# Substitutions in a minibinder against a Sphingobacterium protein

The target is the Tat pathway signal sequence domain protein of Sphingobacterium spiritivorum.

Target sequence: MKNNSMRRSILKGILILTSGILLVSCQSSGRSESTKDSITNADSNPVPVTYSYQNNGDTIVLQLTNLEGKVTGELAYQIKEKDRNTGSIEGVLTDSLLLADYTFQSEGTTSVRQVAFKFKGDTVIEGYGDIEERDGKMVFKEPEKLHFIAEMPLVKK

Starting binder: DEEEELEEIISKIEELRRKKSKSVNAFYELYSRMKERAETSELFRFFYNILKESFHTALRAAQMQ

The two are predicted to dock like this:
């Protein structure tokens, strides 16, 4: 290709995109001590099912117990060069969609955020969308319009 | 024309970054547009394939907020 304009655009795009896509990674790698305390489901629940994702230094582990659509469990995120979030979930599974409250520890602070997971066979896809604060909890503004990105599946262990 | 479209998408991503936008939907729209165009454009496919892992990592990091 003799088009210098295309080559300049490609080089410019590579530089910008490799720098720019880290925008949503807005926290420093503050190394709070890893809190690997087991999150116990003390109720007489069935054996938990574990789903995990690991790619390029990122790890997500989701362990859940489903009792007639009421779901409890544990969720942990370890994102490369970021703090580890660990905590518990409690929510409702309806038509393969789990919408749950995630109570988690980050840098010694406890927070509550809504999370969503779509179940497809042996995989689970996390849902993403804009959030807002309500009564000290972060919730999805439009939980009916979440994005489920199939390229980032958690796979059953 | 597709080079101009790609530069427009990149510019919008940079603007969201400059504003420190926390809008998952705004970033996803631009990512989704790039992904869709990658089905019919080698230029978009090249950039999509290079940067999709960085986008996925950044999106997951946003959930840790």

Every structure and every change in binding described here is computed, not measured.

## Step 1: F46→W

Would F46→W count as an affinity-maturing substitution? No, predicted affinity stays flat. Position 46, in the binder's third helix, makes no lasting contact with the target as either phenylalanine or tryptophan, so the larger ring seems to have nothing to add. The starting design remains the baseline, the best design so far.

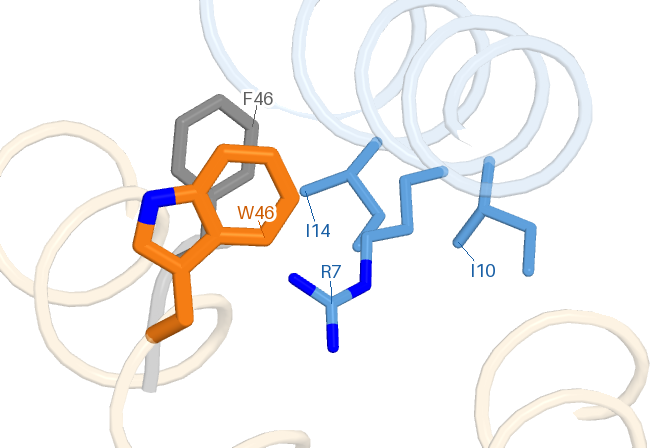
F46→W near target R7, I10 and I14, with the old side chain gray, the new one orange and the target's residues blue. These views use one predicted model apiece and draw its polar contacts as dashes; the text goes by what most predictions agree on, which may be fewer bonds.

## Step 2: R18→P

How does the R18→P variant fare against the baseline? It is predicted to fare about equally. Neither residue holds on to the target from this spot in the first helix. Elsewhere, binder S23 loses its hydrogen bond to target D130, while binder Q63 gains one to target R113 and new packing appears at target L17 and I131. These changes may offset one another, and R18 stays.

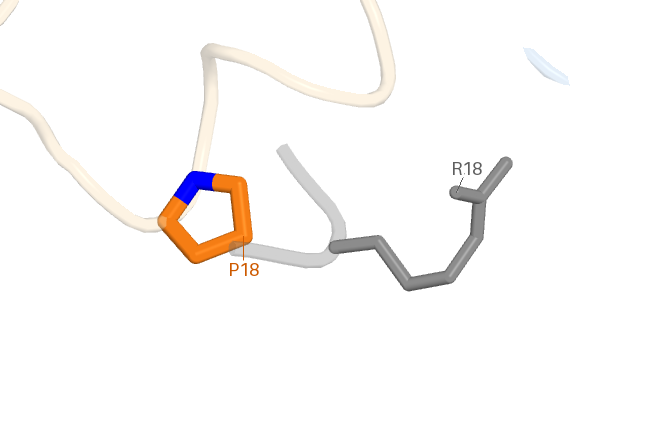
R18→P, with the old binder laid onto the new pose and no target residue close enough to draw.

## Step 3: F27→P

Following F27→P, how does binding compare with the baseline? Modelled binding is comparable. The ring in the second helix rests against target L23, and proline gives up that contact. The binder shifts, and its R60 and Q63 pick up contacts with target D58, Y77 and R113, which may compensate. The substitution is not kept.

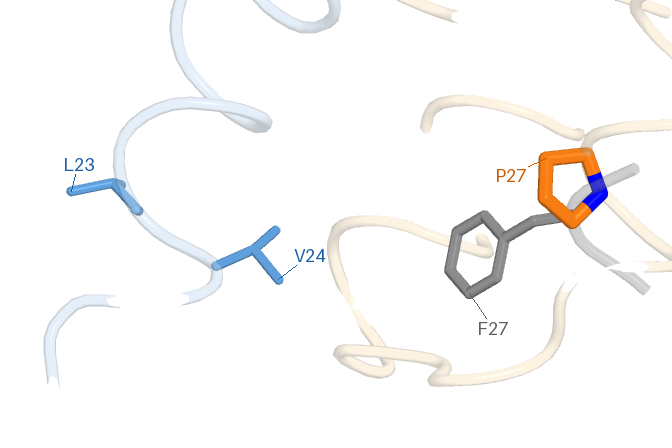
F27→P beside target L23 and V24.

## Step 4: I10→V and R60→E

Will the target be held less tightly after I10→V and R60→E? Yes, far less tightly in the prediction, which cannot place the variant reliably. In the baseline, binder I10 lies against target G13 and I16. Binder R60 forms a salt bridge with target D58, hydrogen-bonds to Y53 and nestles among I60, I79 and M152. Putting a negative charge near that aspartate is the likelier cause, though the two substitutions are not tested apart. Both are dropped.

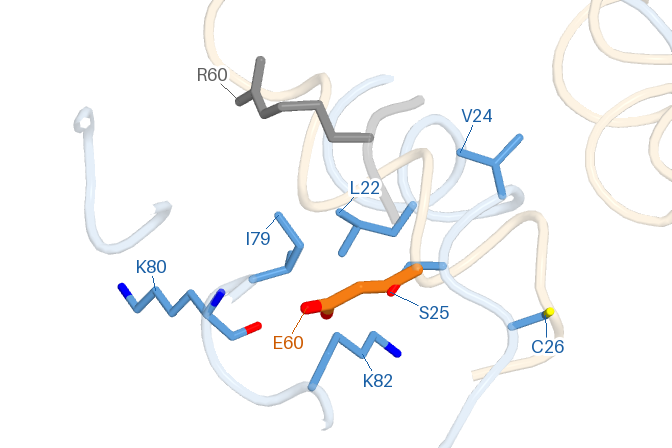
R60→E, with the variant laid onto the earlier design's pose, near target L22, V24, I79, K80 and K82.

## Step 5: F55→R

Does F55→R mature affinity? No, it erodes predicted affinity. F55, in the third helix, has no steady partner on the target, and the variant's placement is uncertain, so contacts do not explain the loss. Perhaps the ring supports the binder's own fold in a way a charged side chain cannot. F55 stays.

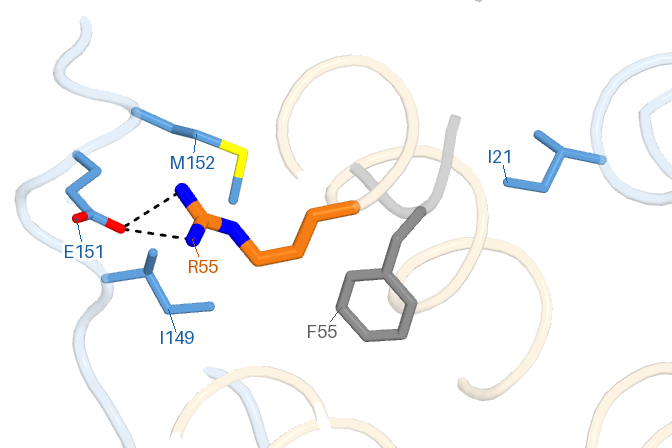
F55→R with target I21, I149, E151 and M152.

## Step 6: L59→I

How does L59→I fare? Better than the baseline, by prediction. Both isomers sit against target Y128 and I149 from the third helix. The binder shifts, however, and its Q63 trades hydrogen bonds with target R113 and the G127 backbone for one to the G129 backbone. Isoleucine branches closer to the main chain and may seat differently on this hydrophobic patch, although the contacts give no clear cause. I59 enters the baseline.

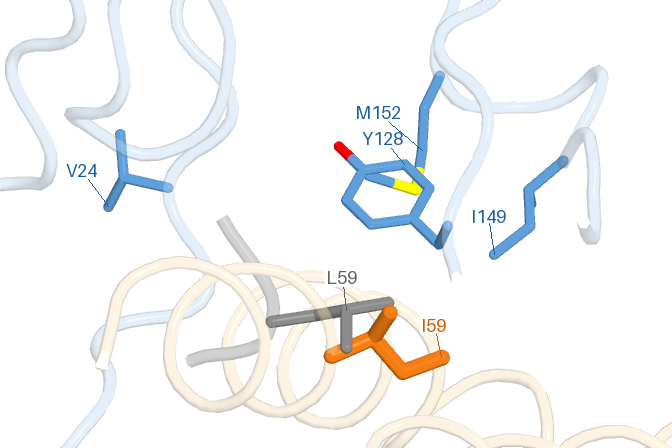
L59→I among target V24, Y128, I149 and M152.

## Step 7: H56→L and A61→L

With H56→L and A61→L in place, how does the binder compare? It is expected to bind better than the baseline. L56 leans on target M152 as the histidine does, while L61 reaches target I79 and K82, which alanine does not engage. Added nonpolar contact along the third helix plausibly helps, but neither substitution can take the credit alone. Both are carried forward.

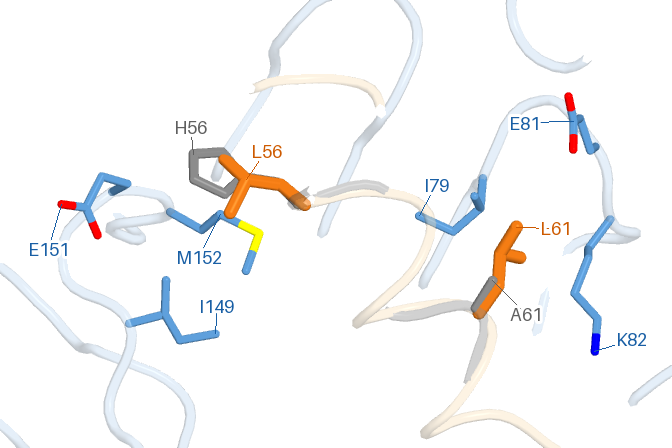
H56→L and A61→L with target I79, K82, E151 and M152.

## Step 8: Y28→R and I50→F

Does the grip loosen after Y28→R and I50→F? Yes, the computed grip is far looser, and no dependable bound arrangement emerges. In the baseline, Y28 of the second helix lies against target H147 and I149, whereas binder I50 has no regular target contact. Losing the aromatic packing may be responsible, as may crowding by the new phenylalanine. Neither is kept.

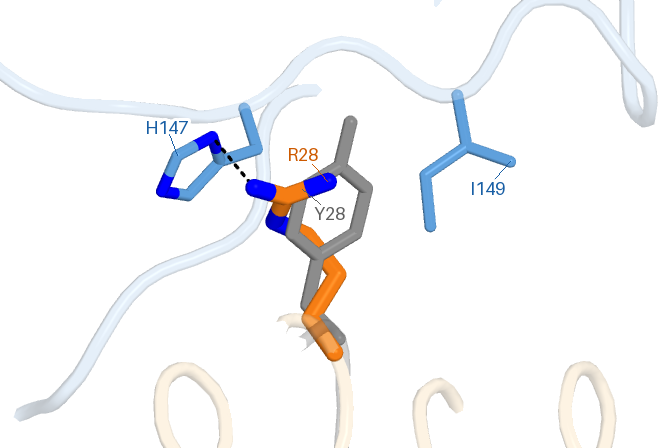
Y28→R beside target H147 and I149.

## Step 9: I59→L and Q63→G

Would I59→L with Q63→G be considered affinity-maturing? No, modelled affinity is about level. Leucine keeps target Y128 and I149 and, as the binder shifts, adds L23 and M152. Glycine gives up the glutamine's contacts with target Y128 and G129, but its backbone hydrogen-bonds to R113. Elsewhere the first helix gains contacts and binder E53 loses its bond to target N55. Gains and losses may cancel, and the baseline stands.

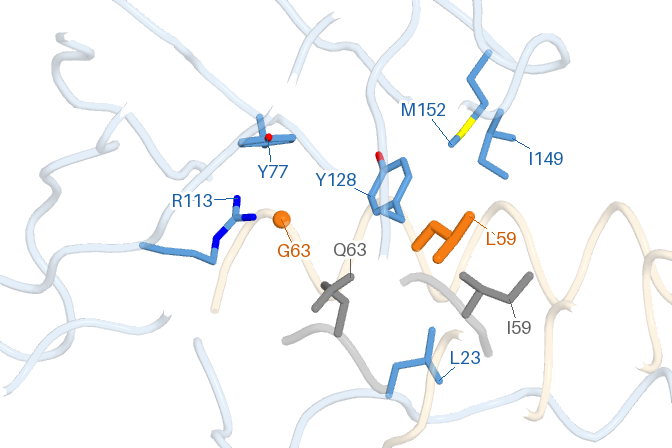
I59→L and Q63→G, with the old binder laid onto the new pose, among target L23, R113, Y128, I149 and M152.

## Step 10: E3→Q and T57→N

How does a variant carrying E3→Q and T57→N fare? About as well as the baseline, the prediction says. Binder position 3 touches target M6 with or without its charge. Binder T57 hydrogen-bonds to target D58, whereas asparagine only grazes D58 and I79, which suggests that this bond is dispensable. Neither substitution is adopted.

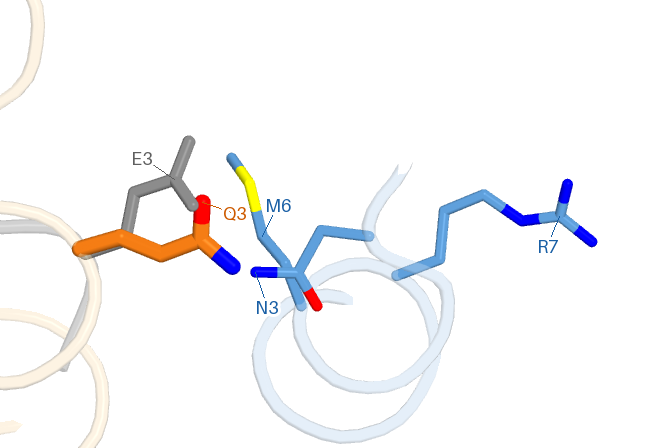
E3→Q near target N3, M6 and R7.

## Step 11: I13→F and L61→R

After I13→F and L61→R, where does binding stand against the baseline? It is predicted to be better. R61 keeps the leucine's contact with target I79, leaves K82 and forms a salt bridge with D83, which binder M64 now touches too. Arginine offers both a nonpolar stem and a positive tip, a plausible match for this patch. Binder position 13 engages the target neither before nor after, though it could contribute through the fold. Both join the baseline.

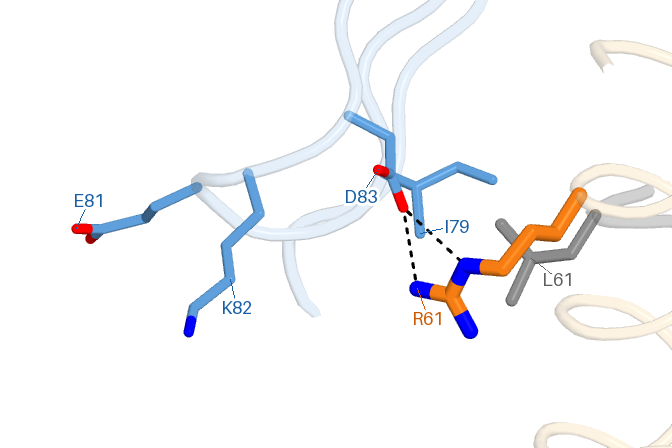
L61→R with target I79, E81, K82 and D83.

## Step 12: N25→R and Y48→H

Will binding be weaker after N25→R and Y48→H? Yes, it is predicted to be far weaker. N25, early in the second helix, fits against target D130 and hydrogen-bonds to both D130 and H147. Arginine keeps the backbone bond to D130 and makes a salt bridge there, but loses H147. Binder Y48 merely brushes target E151, and histidine loses even that. A salt bridge may be a poor replacement for asparagine's short, directed bonds, though position 48 could share the blame. Both are discarded.

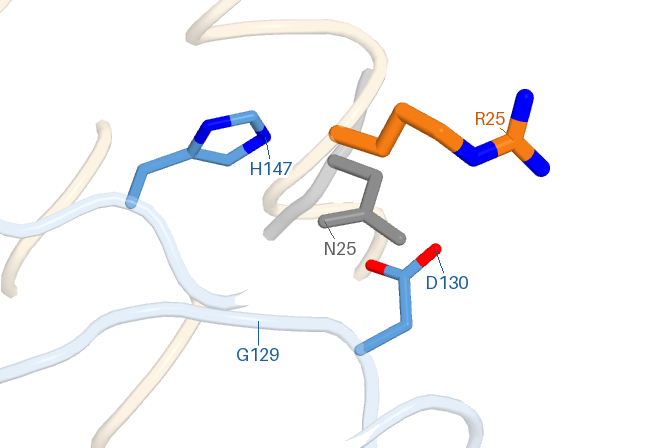
N25→R beside target G129, D130 and H147.

## Step 13: K22→R

Is K22→R an affinity-maturing change? No, computed affinity hardly moves. From the loop between the binder's first two helices, lysine and arginine alike only skim target D130. The charge is the same and no firm contact forms, which probably explains the tie. K22 stays.

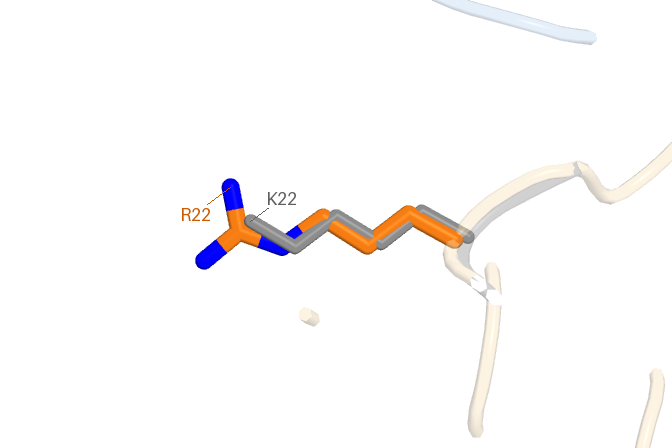
K22→R, with no target residue near enough to be shown.

## Step 14: E7→Q and N25→H

How do E7→Q and N25→H fare together? Worse than the baseline, as modelled. Binder E7 rests on target S9, and glutamine lets go of it. H25 retains the backbone bond to target D130 but lacks the asparagine's side-chain bonds to D130 and H147. This again points toward asparagine at position 25, again with a second substitution clouding the verdict. The baseline is unchanged.

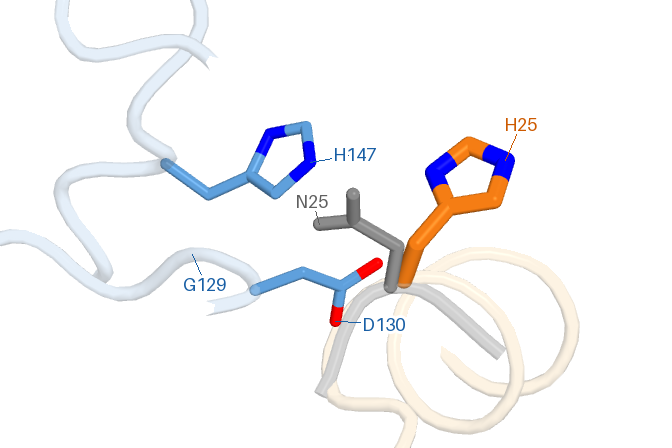
N25→H beside target G129, D130 and H147.

## Step 15: E53→K

Following E53→K, how does the binder measure up to the baseline? It is expected to bind worse. E53, in the third helix, hydrogen-bonds to target N55, which lysine scarcely reaches. The substitution comes alone, so the loss belongs to this position. A likely reason is that glutamate can accept a hydrogen bond from the asparagine's amide, and lysine's side chain cannot. E53 is retained.

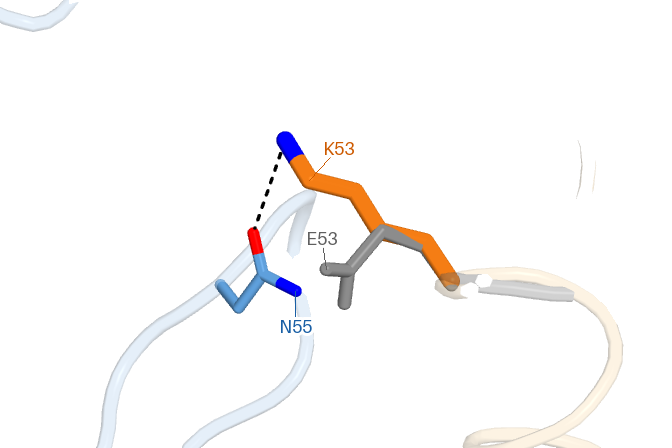
E53→K near target N55, with the old binder laid onto the new pose.

## Step 16: V24→A and E53→M

Is the target bound less tightly after V24→A and E53→M? Yes, less tightly by prediction. Binder A24 keeps the valine's contact with target G129 and its backbone bond to D130, but falls short of Y128. Binder M53 makes only glancing contact with target Y53, N55 and M152, and the hydrogen bond to N55 is gone. Either loss could matter, as could contacts lost elsewhere with target D58, D83 and E151. Neither substitution is kept.

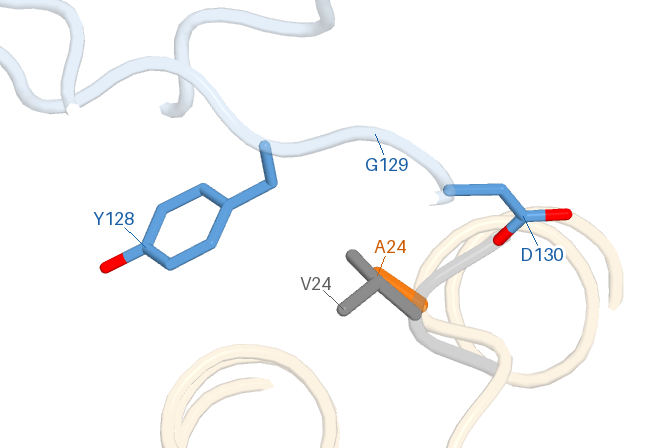
V24→A with target Y128, G129 and D130.

## Step 17: K22→R and E53→V

Would K22→R with E53→V mature affinity? No, the pair erodes modelled affinity. Binder R22 again stays at the fringe of target D130, while V53 cannot hydrogen-bond to target N55 with its side chain and only brushes N56. Since K22→R alone makes little difference, the valine is the probable cause. Both are set aside.

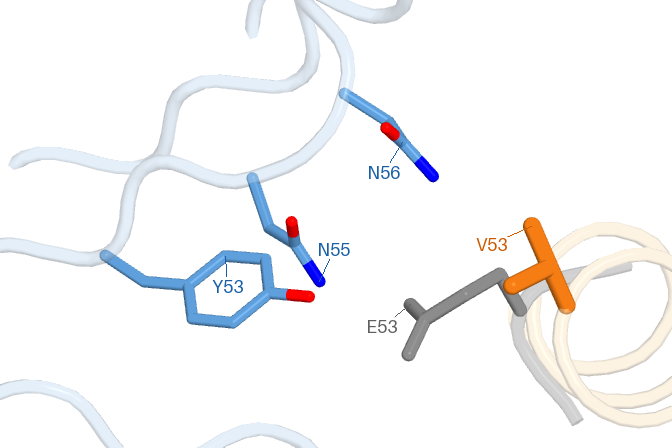
E53→V near target Y53, N55 and N56.

## Step 18: E3→K and Q63→W

Briefly, how does the variant with E3→K and Q63→W fare? About equally with the baseline, in the prediction. Binder K3 loses a faint contact with target M6. W63 gives up the bond to the target's G129 backbone, but spreads over Y77, R113, Y128, I131 and F140 and hydrogen-bonds to Y77, E126 and, through its backbone, R113. Meanwhile binder R60 changes partners and T57 loses its bond to target D58, which may offset the larger footprint. The baseline stands.

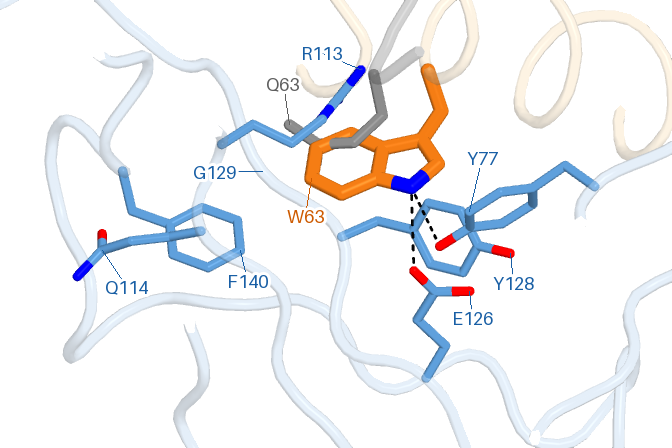
Q63→W among target Y77, R113, E126, Y128, G129 and F140.

## Step 19: E53→L and I59→M

After E53→L and I59→M, how does binding compare with the baseline? It is predicted to be far worse. Binder L53 hardly meets target N55 and loses the hydrogen bond, while binder M59 keeps target I149 but releases Y128. The drop exceeds those of the other position 53 variants, so methionine may add to the damage, though it is not tested alone. Neither is carried forward.

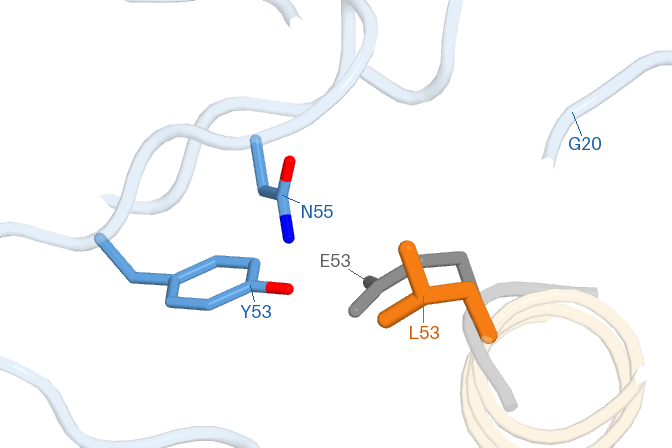
E53→L near target G20, Y53 and N55.

## The best design and what the target wants

The best design is the baseline set in step 11. It differs from the start by I13→F, H56→L, L59→I and A61→R, and is predicted to bind far better, with a confidently modelled interface.

Final binder: DEEEELEEIISKFEELRRKKSKSVNAFYELYSRMKERAETSELFRFFYNILKESFLTAIRRAQMQ

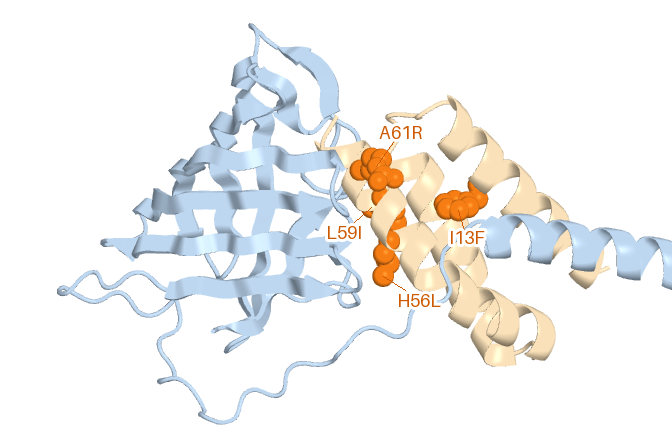
The whole final complex, with the target pale blue, the binder pale orange and the side chains that differ from the start as orange spheres.

The predictions favor a third helix that mixes nonpolar packing with well-placed charges. On the nonpolar side, that means isoleucine at binder position 59 against target Y128 and I149, leucine at 56 against target M152, and methionine at 64 against target Y77 and I79. Among the charges, it means glutamate at 53 to bond with target N55, and arginines at 60 and 61 to pair with target D58 and D83. Of these, only positions 53 and 59 are tested singly, and 64 is never varied.

On the second helix, paired substitutions suggest keeping valine at 24 against target Y128, asparagine at 25 between target D130 and H147, and an aromatic ring at 28 against target H147 and I149. Binder positions 3, 22, 46, 57 and 63 appear more forgiving.

The predictions disfavor an acid at binder position 60, lysine or a nonpolar side chain at 53, larger residues at 25, and arginine in place of the ring at 28 or at 55, even though F55 has no steady contact with the target.